# Mutating a nanobody against a MoaD family protein

The target was a MoaD family protein from Halobacteria: MELELRYFAMIREAVGERTTTREFDSGTTVRDVLATLENDYPDLEGTLLADDGTIARSVTVLRNGTNVTHLERGATELADGDTLSITPPVTGG

The starting nanobody, numbered sequentially along its chain, was: QVQLVESGGGLVQAGGSLRLSCAASGFTSSIYMMNWFRRAPGKEREFVAAILVEFDETFYTDSVQGRFTISRDHAKNTVSLQMNSLRPEDTAVYYCAAGVTSGGKSYIYWGQGTRVTVSA

A model of the two together, with the target as the first chain:
């Protein structure tokens, strides 16, 4: 399946691009995508996922405009043509 | 220098509508996101809505989903919040906020707030 990944702020700087279009296997989850990005981009290593495999508190992930905290969080399964946006937190301190 | 100025607050009856506006000026760093937060009496400030500048992607807290719409005017660096089907629980001071990047870090700047009162 093919996903559009959108990067914001310091995540965009680490990736070097506004968006990438990438292929993933059927059944891929948000967590799997974040792990792949940490592996592919050295400046992202350890920044997207916490040690327990949950999404880092310093990161907000949207699937097709919906914050994944309203879905299955990191276990949210993705489908062909989905857009995943990865940004710093949108909540204040 | 840096300013966020909210407007459009007021008193409205339940079921009514209000439109809030926020003008951003004096920013020398790139704004990546514009937001609305609110603080109800006796409560902590909570997130309401955001718009991500690059793609105009929007998202909302659960309690306002389907009732509130955030939008922005690219030419004027303004953000608006259209609030429909208002409830007494929406009574709060509403704050505009801007997320910016500088030196590889993200920061939030806050407006002074505009008061919204929804009467039963």
């Amino acid at each position: 399946m093919e996903l559009e990944l959108r990067y914001f702020a310091m995540i965009r700087e680490a990736v070097g691009e506004r968006t990438t279009t990438r292929e993933f296997d059927s059944g891929t989850t948000v967590r799997d995508v974040l792990a792949t990005l940490e592996n592919d981009y050295p400046d992202l290593e350890g920044t997207l996922l916490a040690d327990d495999g949950t999404i880092a508190r310093s990161v907000t992930v949207l699937r097709n405009g919906t914050n994944v905290t309203h879905l299955e969080r990191g276990a949210t399964e993705l489908a062909d043509g989905d857009t995943l946006s990865i940004t710093p937190p949108v909540t204040g301190g | 220098q840096v300013q966020l100025v909210e407007s459009g607050g007021g008193l409205v009856q339940a079921g009514g509508s209000l439109r809030l506006s926020c003008a951003a000026s004096g920013f020398t760093s790139s704004i990546y996101m514009m937001n609305w937060f609110r603080r109800a009496p006796g409560k902590e400030r909570e997130f309401v809505a955001a718009i991500l500048v690059e793609f105009d992607e929007t998202f909302y807290t659960d309690s306002v989903q389907g009732r509130f719409t955030i939008s922005r005017d690219h030419a004027k660096n303004t953000v608006s919040l259209q609030m429909n089907s208002l409830r007494p629980e929406d009574t709060a001071v509403y704050y505009c906020a801007a997320g910016v990047t500088s030196g590889g870090k993200s920061y939030i700047y806050w407006g002074q707030g505009t008061r919204v009162t929804v009467s039963a």

All structures and binding effects described here were computed, and none was measured.

1. Introduced into the starting binder, M to W at position 33 in CDR1 was predicted to be neutral for binding. Neither version could be placed reliably on the target, so there were no contacts to compare. The starting sequence remained the baseline.

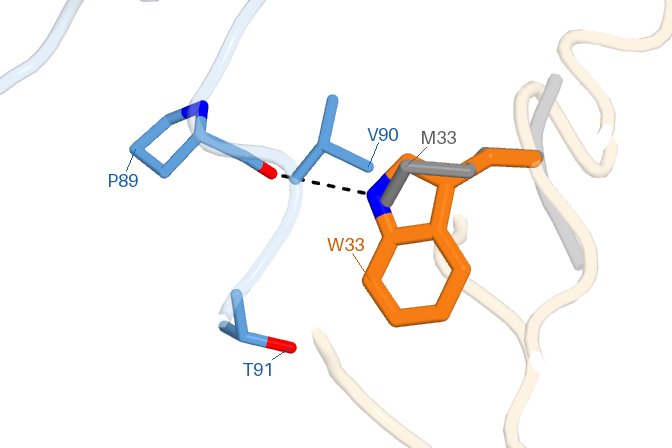
M to W at binder position 33 near target P89, V90 and T91, with the old side chain gray, the new one orange and target residues blue. Here and below, any dashes link polar atoms that lie close in one sampled model; the discussion ignores those that don't recur across predictions.

2. E to D at position 54 in CDR2: a probable improvement in the model. The binder now took up a defined position, with D54 forming salt bridges to target R12 and R18. Both side chains are acidic, so the shorter aspartate presumably presented its charge better to the arginines. This design became the baseline.

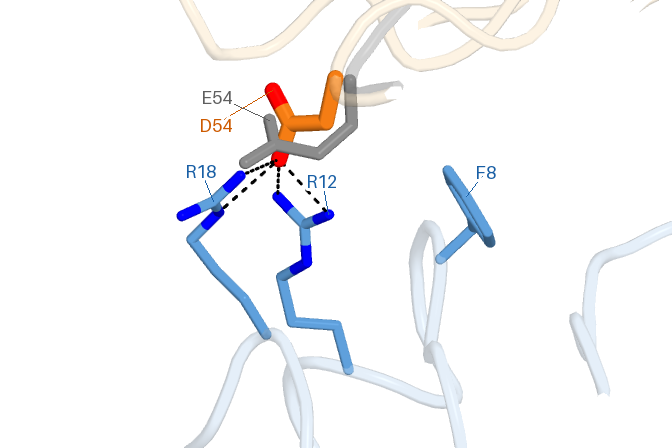
E to D at binder position 54, with target F8, R12 and R18.

3. Here's what F to Q at position 55 in CDR2 did: it sharply lowered predicted affinity. The ring had rested against target R6, F8, R18 and T19, whereas glutamine left the binding mode uncertain. A polar amide was probably a poor substitute for a flat face between aromatic and arginine side chains.

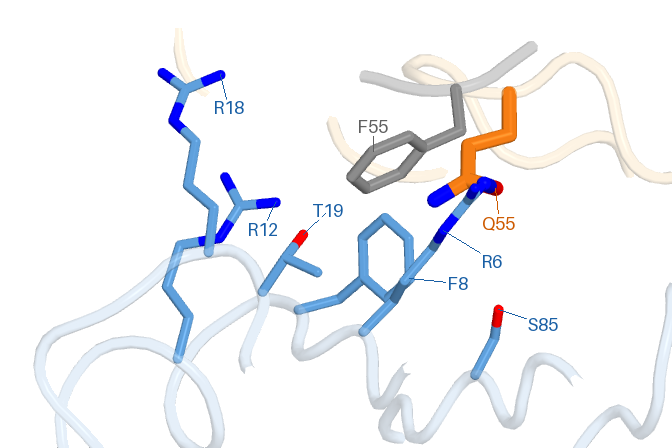
F to Q at binder position 55, with target R6, F8, R18 and T19.

4. Introduced together, D to E at position 54 and F to E at position 55 were a large setback for predicted binding. No reliable complex remained to show the salt bridges to target R12 and R18, or any replacement for the ring's packing. This design alone could not apportion the loss.

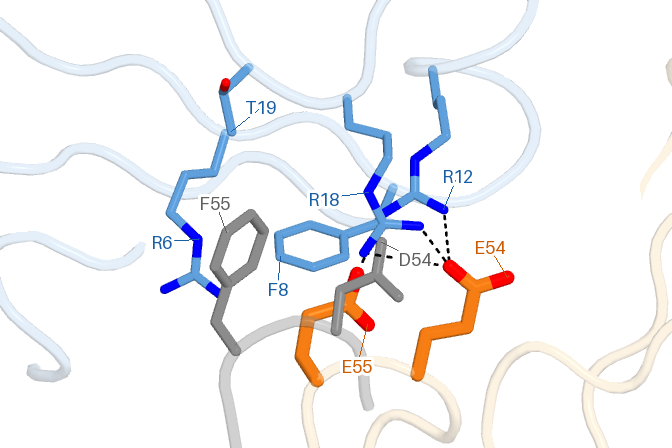
D to E at binder position 54 and F to E at 55, with target R6, F8, R12 and R18.

5. F to L at position 55: a probable impairment of modelled binding. The binder's placement became uncertain. Leucine is still hydrophobic, so the patch around target R6, F8 and R18 seemed to need the size or flatness of a ring as well.

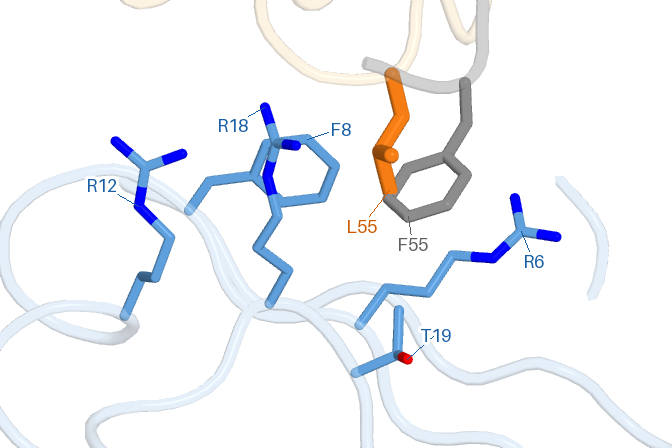
F to L at binder position 55, with target R6, F8, R18 and T19.

6. Here's what M to S at position 33 did: it left predicted affinity about the same. Methionine had packed against target T87 and V90, while serine only grazed V90. Binder Y32 gained a hydrogen bond to the backbone of target P89, which may have offset the lost packing. The baseline kept methionine.

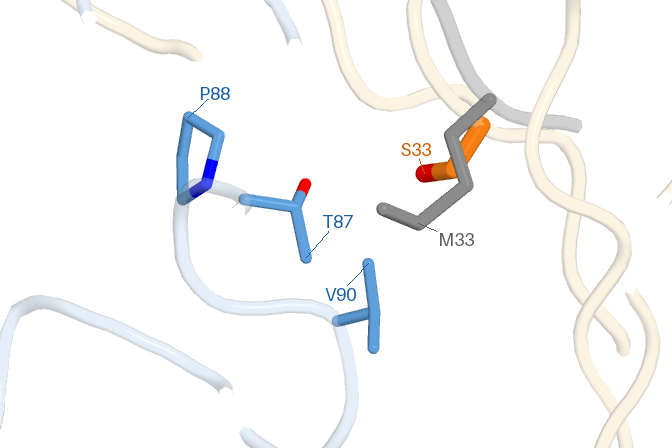
M to S at binder position 33, with target T87, P88 and V90.

7. Introduced into CDR2, L to K at position 52 was a major setback for computed binding. Leucine had sat against target F8 and T87, and the lysine design had no dependable placement. Burying a charge against that uncharged surface would probably be costly.

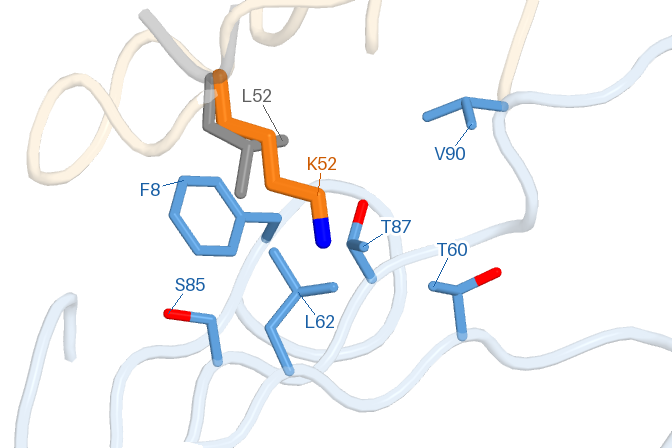
L to K at binder position 52, laid onto the baseline's pose, with target F8 and T87.

8. Y to K at position 32 in CDR1: a probable impairment, and a large one in the prediction. Tyrosine had covered target A9 and P88, while lysine gave no convincing complex. Alanine and proline offer a nonpolar surface suited to a ring, with no charge to balance a lysine.

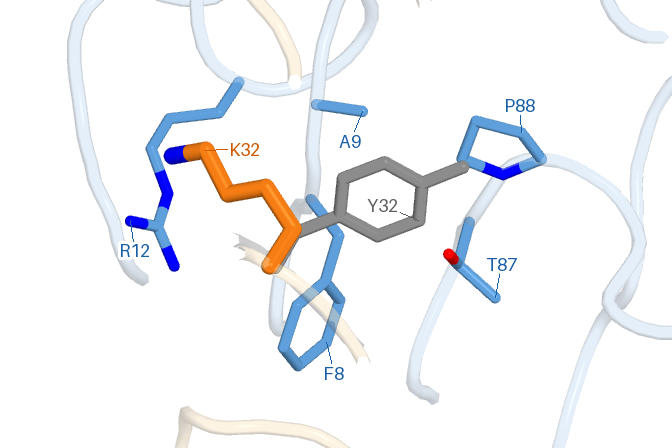
Y to K at binder position 32, laid onto the baseline's pose, with target A9, R12 and P88.

9. Here's what Y to R at position 32 did: it greatly reduced expected affinity. Again the packing on target A9 and P88 gave way to an unresolved binding mode. Arginine's flat guanidinium apparently could not stand in for the ring, and its charge may have been unwelcome near target R12.

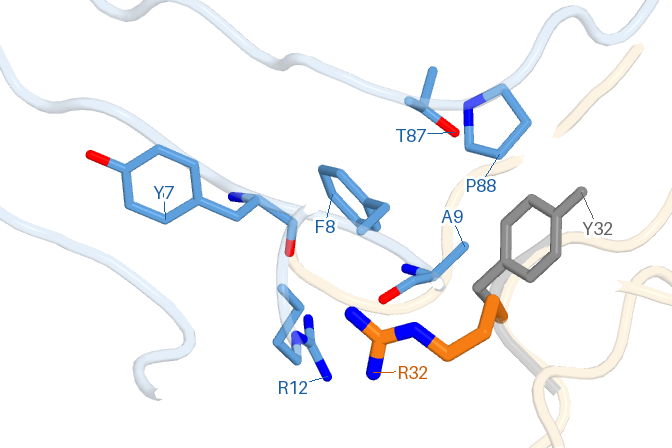
Y to R at binder position 32, laid onto the baseline's pose, with target A9, R12 and P88.

10. Introduced alone, F to E at position 55 was a severe setback for predicted binding. An acid might seem a natural partner for target R6 and R18, but without the ring no trustworthy complex emerged. This mutation could therefore have accounted for a large loss in design 4 by itself.

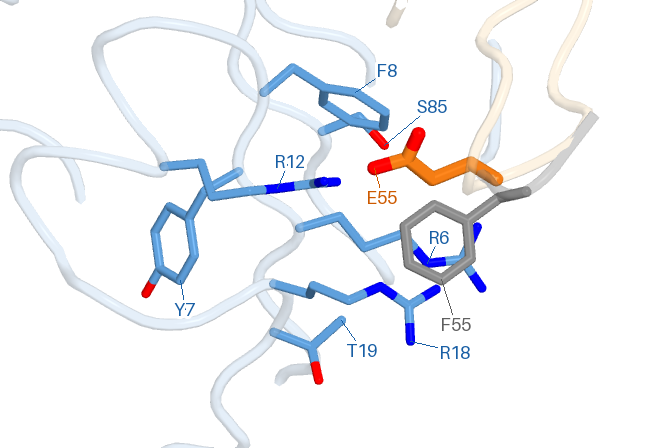
F to E at binder position 55, laid onto the baseline's pose, with target R6, F8 and R18.

11. F to L at position 55 with T to P at position 101 in CDR3: a probable heavy loss of modelled binding. Binder F55 had lain on the patch around target F8, and binder T101 against target A9, but the double mutant could not be placed with confidence. Leucine alone had cost less, suggesting that proline added to the damage, perhaps by constraining the loop.

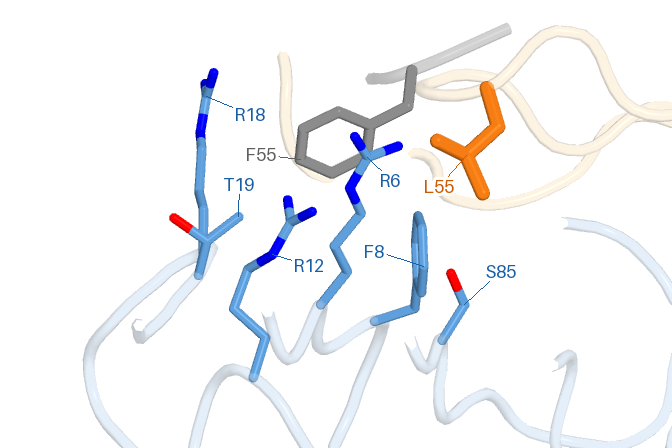
F to L at binder position 55 in the double mutant, with target R6, F8, R18 and T19.

12. Here's what Y to L at position 32 did: it lowered computed affinity. With the ring gone from target A9 and P88, the binding mode was again unclear. The loss was smaller than with lysine or arginine, as might be expected if a nonpolar side chain partly suited this surface.

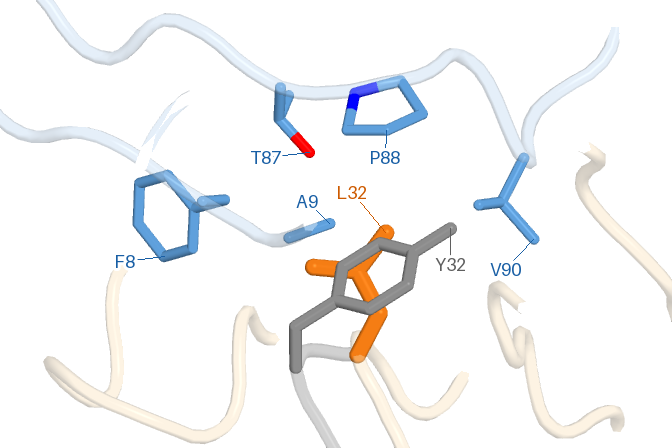
Y to L at binder position 32, with target F8, A9 and P88.

13. Introduced into CDR2, T to A at position 58 was an improvement for predicted binding. Both threonine and alanine only brushed target G65, so the contacts did not explain the gain. This design, carrying D54 and A58, became the baseline.

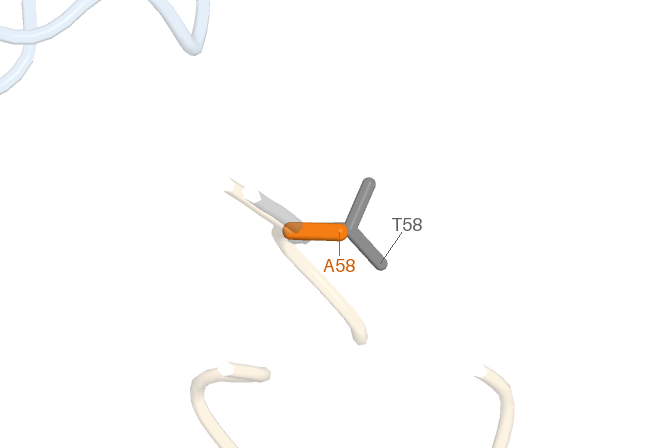
T to A at binder position 58, with no target residue close enough to be drawn.

14. L to G at position 52: probable impairment, by a wide predicted margin. Glycine removed the side chain that had met target F8 and T87, and the binder had no settled position. Taken with the lysine result, this suggested that the site needed nonpolar bulk, although added loop flexibility may also have hurt.

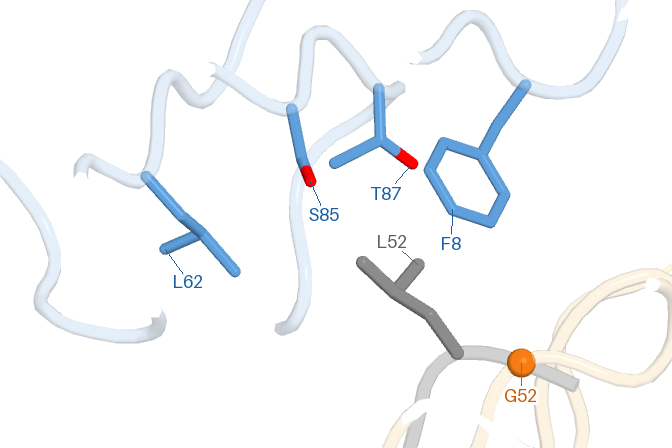
L to G at binder position 52, with target F8, L62, S85 and T87.

15. Here's what F to Q at position 55 and F to Y at position 59 did together: they cut predicted affinity steeply. In the baseline's CDR2, F55 had contacted target R6, F8 and R18, and F59 had contacted target L62 and V90. The new design yielded no reliable complex. Glutamine had already been very damaging alone, so the tyrosine could not be judged.

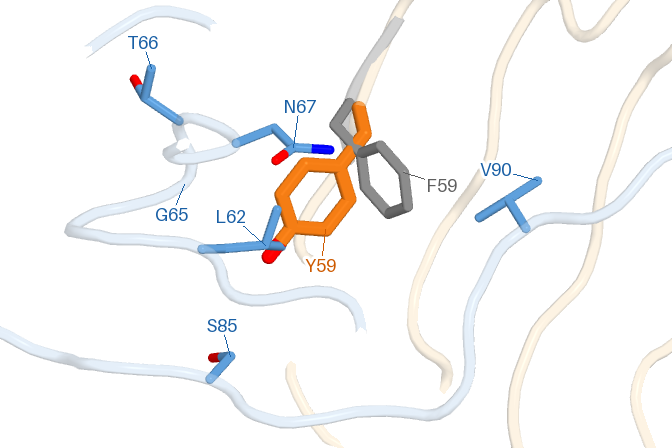
F to Y at binder position 59, laid onto the baseline's pose, with target L62, G65 and V90.

16. Introduced together into CDR3, S to V at position 106 and I to V at position 108 were a large improvement for predicted binding. Serine had only skimmed target A9, M10 and P88, whereas V106 packed against M10 and P88, a good nonpolar match. Isoleucine had hardly reached target T91, whereas V108 rested on target V90. Elsewhere, binder Y32 gained hydrogen bonds to the backbone of target P88 and P89, and binder M33 regained packing on target T87, while binder F47 and F59 lost theirs on target V90. Closer nonpolar fit plausibly drove the gain, but neither mutation was tested alone. Both entered the baseline.

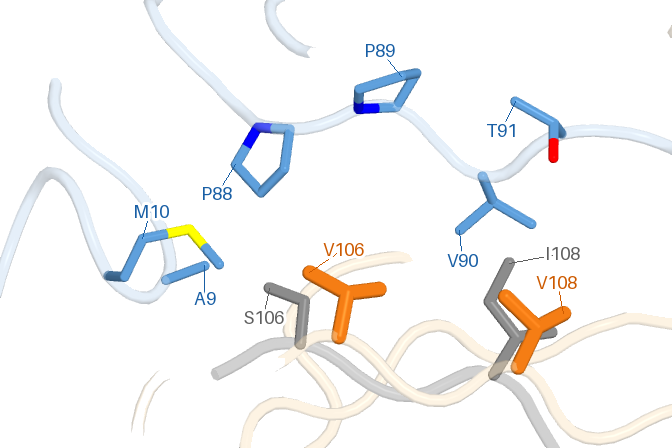
S to V at binder position 106 and I to V at 108, with target M10, P88, V90 and T91.

17. Y to Q at position 32: a probable and substantial impairment of modelled binding. Tyrosine had packed against target A9 and P88 and hydrogen-bonded to the backbone of P88 and P89. Glutamine bonded to the backbone of A9 instead, and the binder shifted. Binder F59 picked up target T87, but binder M33 came off it, binder V106 left target P88, and binder R45 lost its hydrogen bond to the backbone of target G92. The tyrosine thus appeared to help hold the wider interface in register.

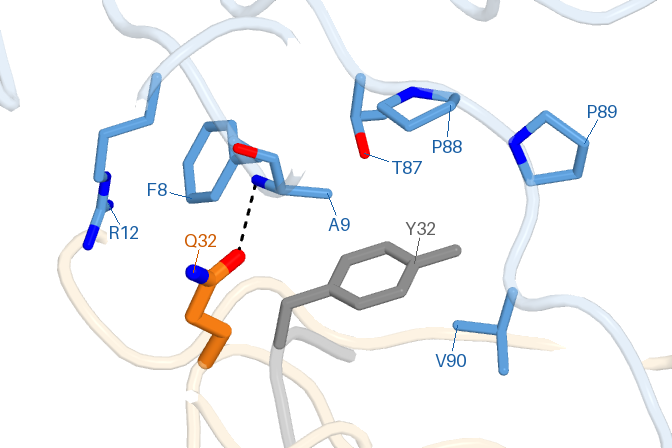
Y to Q at binder position 32, with target A9, T87, P88 and P89.

The best design overall was design 16, predicted to bind far better than the start. It carried E to D at position 54, T to A at 58, S to V at 106 and I to V at 108.

Its sequence was: QVQLVESGGGLVQAGGSLRLSCAASGFTSSIYMMNWFRRAPGKEREFVAAILVDFDEAFYTDSVQGRFTISRDHAKNTVSLQMNSLRPEDTAVYYCAAGVTSGGKVYVYWGQGTRVTVSA

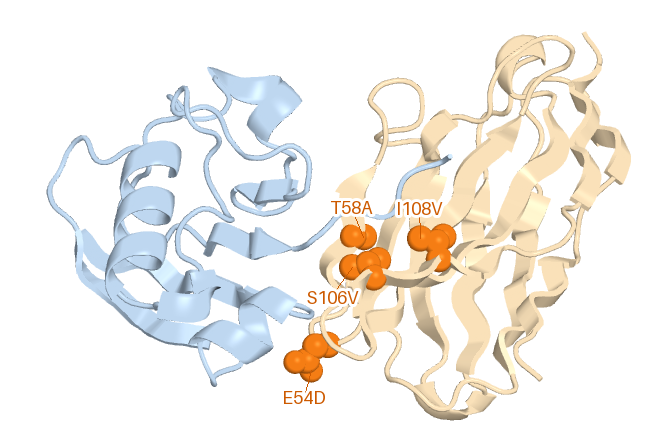
The whole final complex, with the target pale blue, the binder pale orange and the side chains that differ from the start as orange spheres.

Against this target, the predictions favored a binder with two aromatic anchors: tyrosine at position 32, covering target A9 and P88 and bonding to the nearby backbone, and phenylalanine at 55, lying against target R6, F8, R18 and T19. They also favored leucine at 52 against target F8 and T87, and a short acid at 54 for target R12 and R18. Valines at 106 and 108, as a pair, suited target M10, P88 and V90, and alanine was preferred at 58 for no evident reason.

Around this core, binder E57 formed a salt bridge with target R6, binder D62 hydrogen-bonded to target H70, and binder F37, R45 and W110 met the target's tail between V90 and G92, though none of these was varied. Binder position 33 appeared tolerant, accepting serine with little change. The predictions argued most strongly against charged residues or glutamine in place of either aromatic anchor, and against lysine or glycine at 52. Even leucine fell short of the ring at both 32 and 55.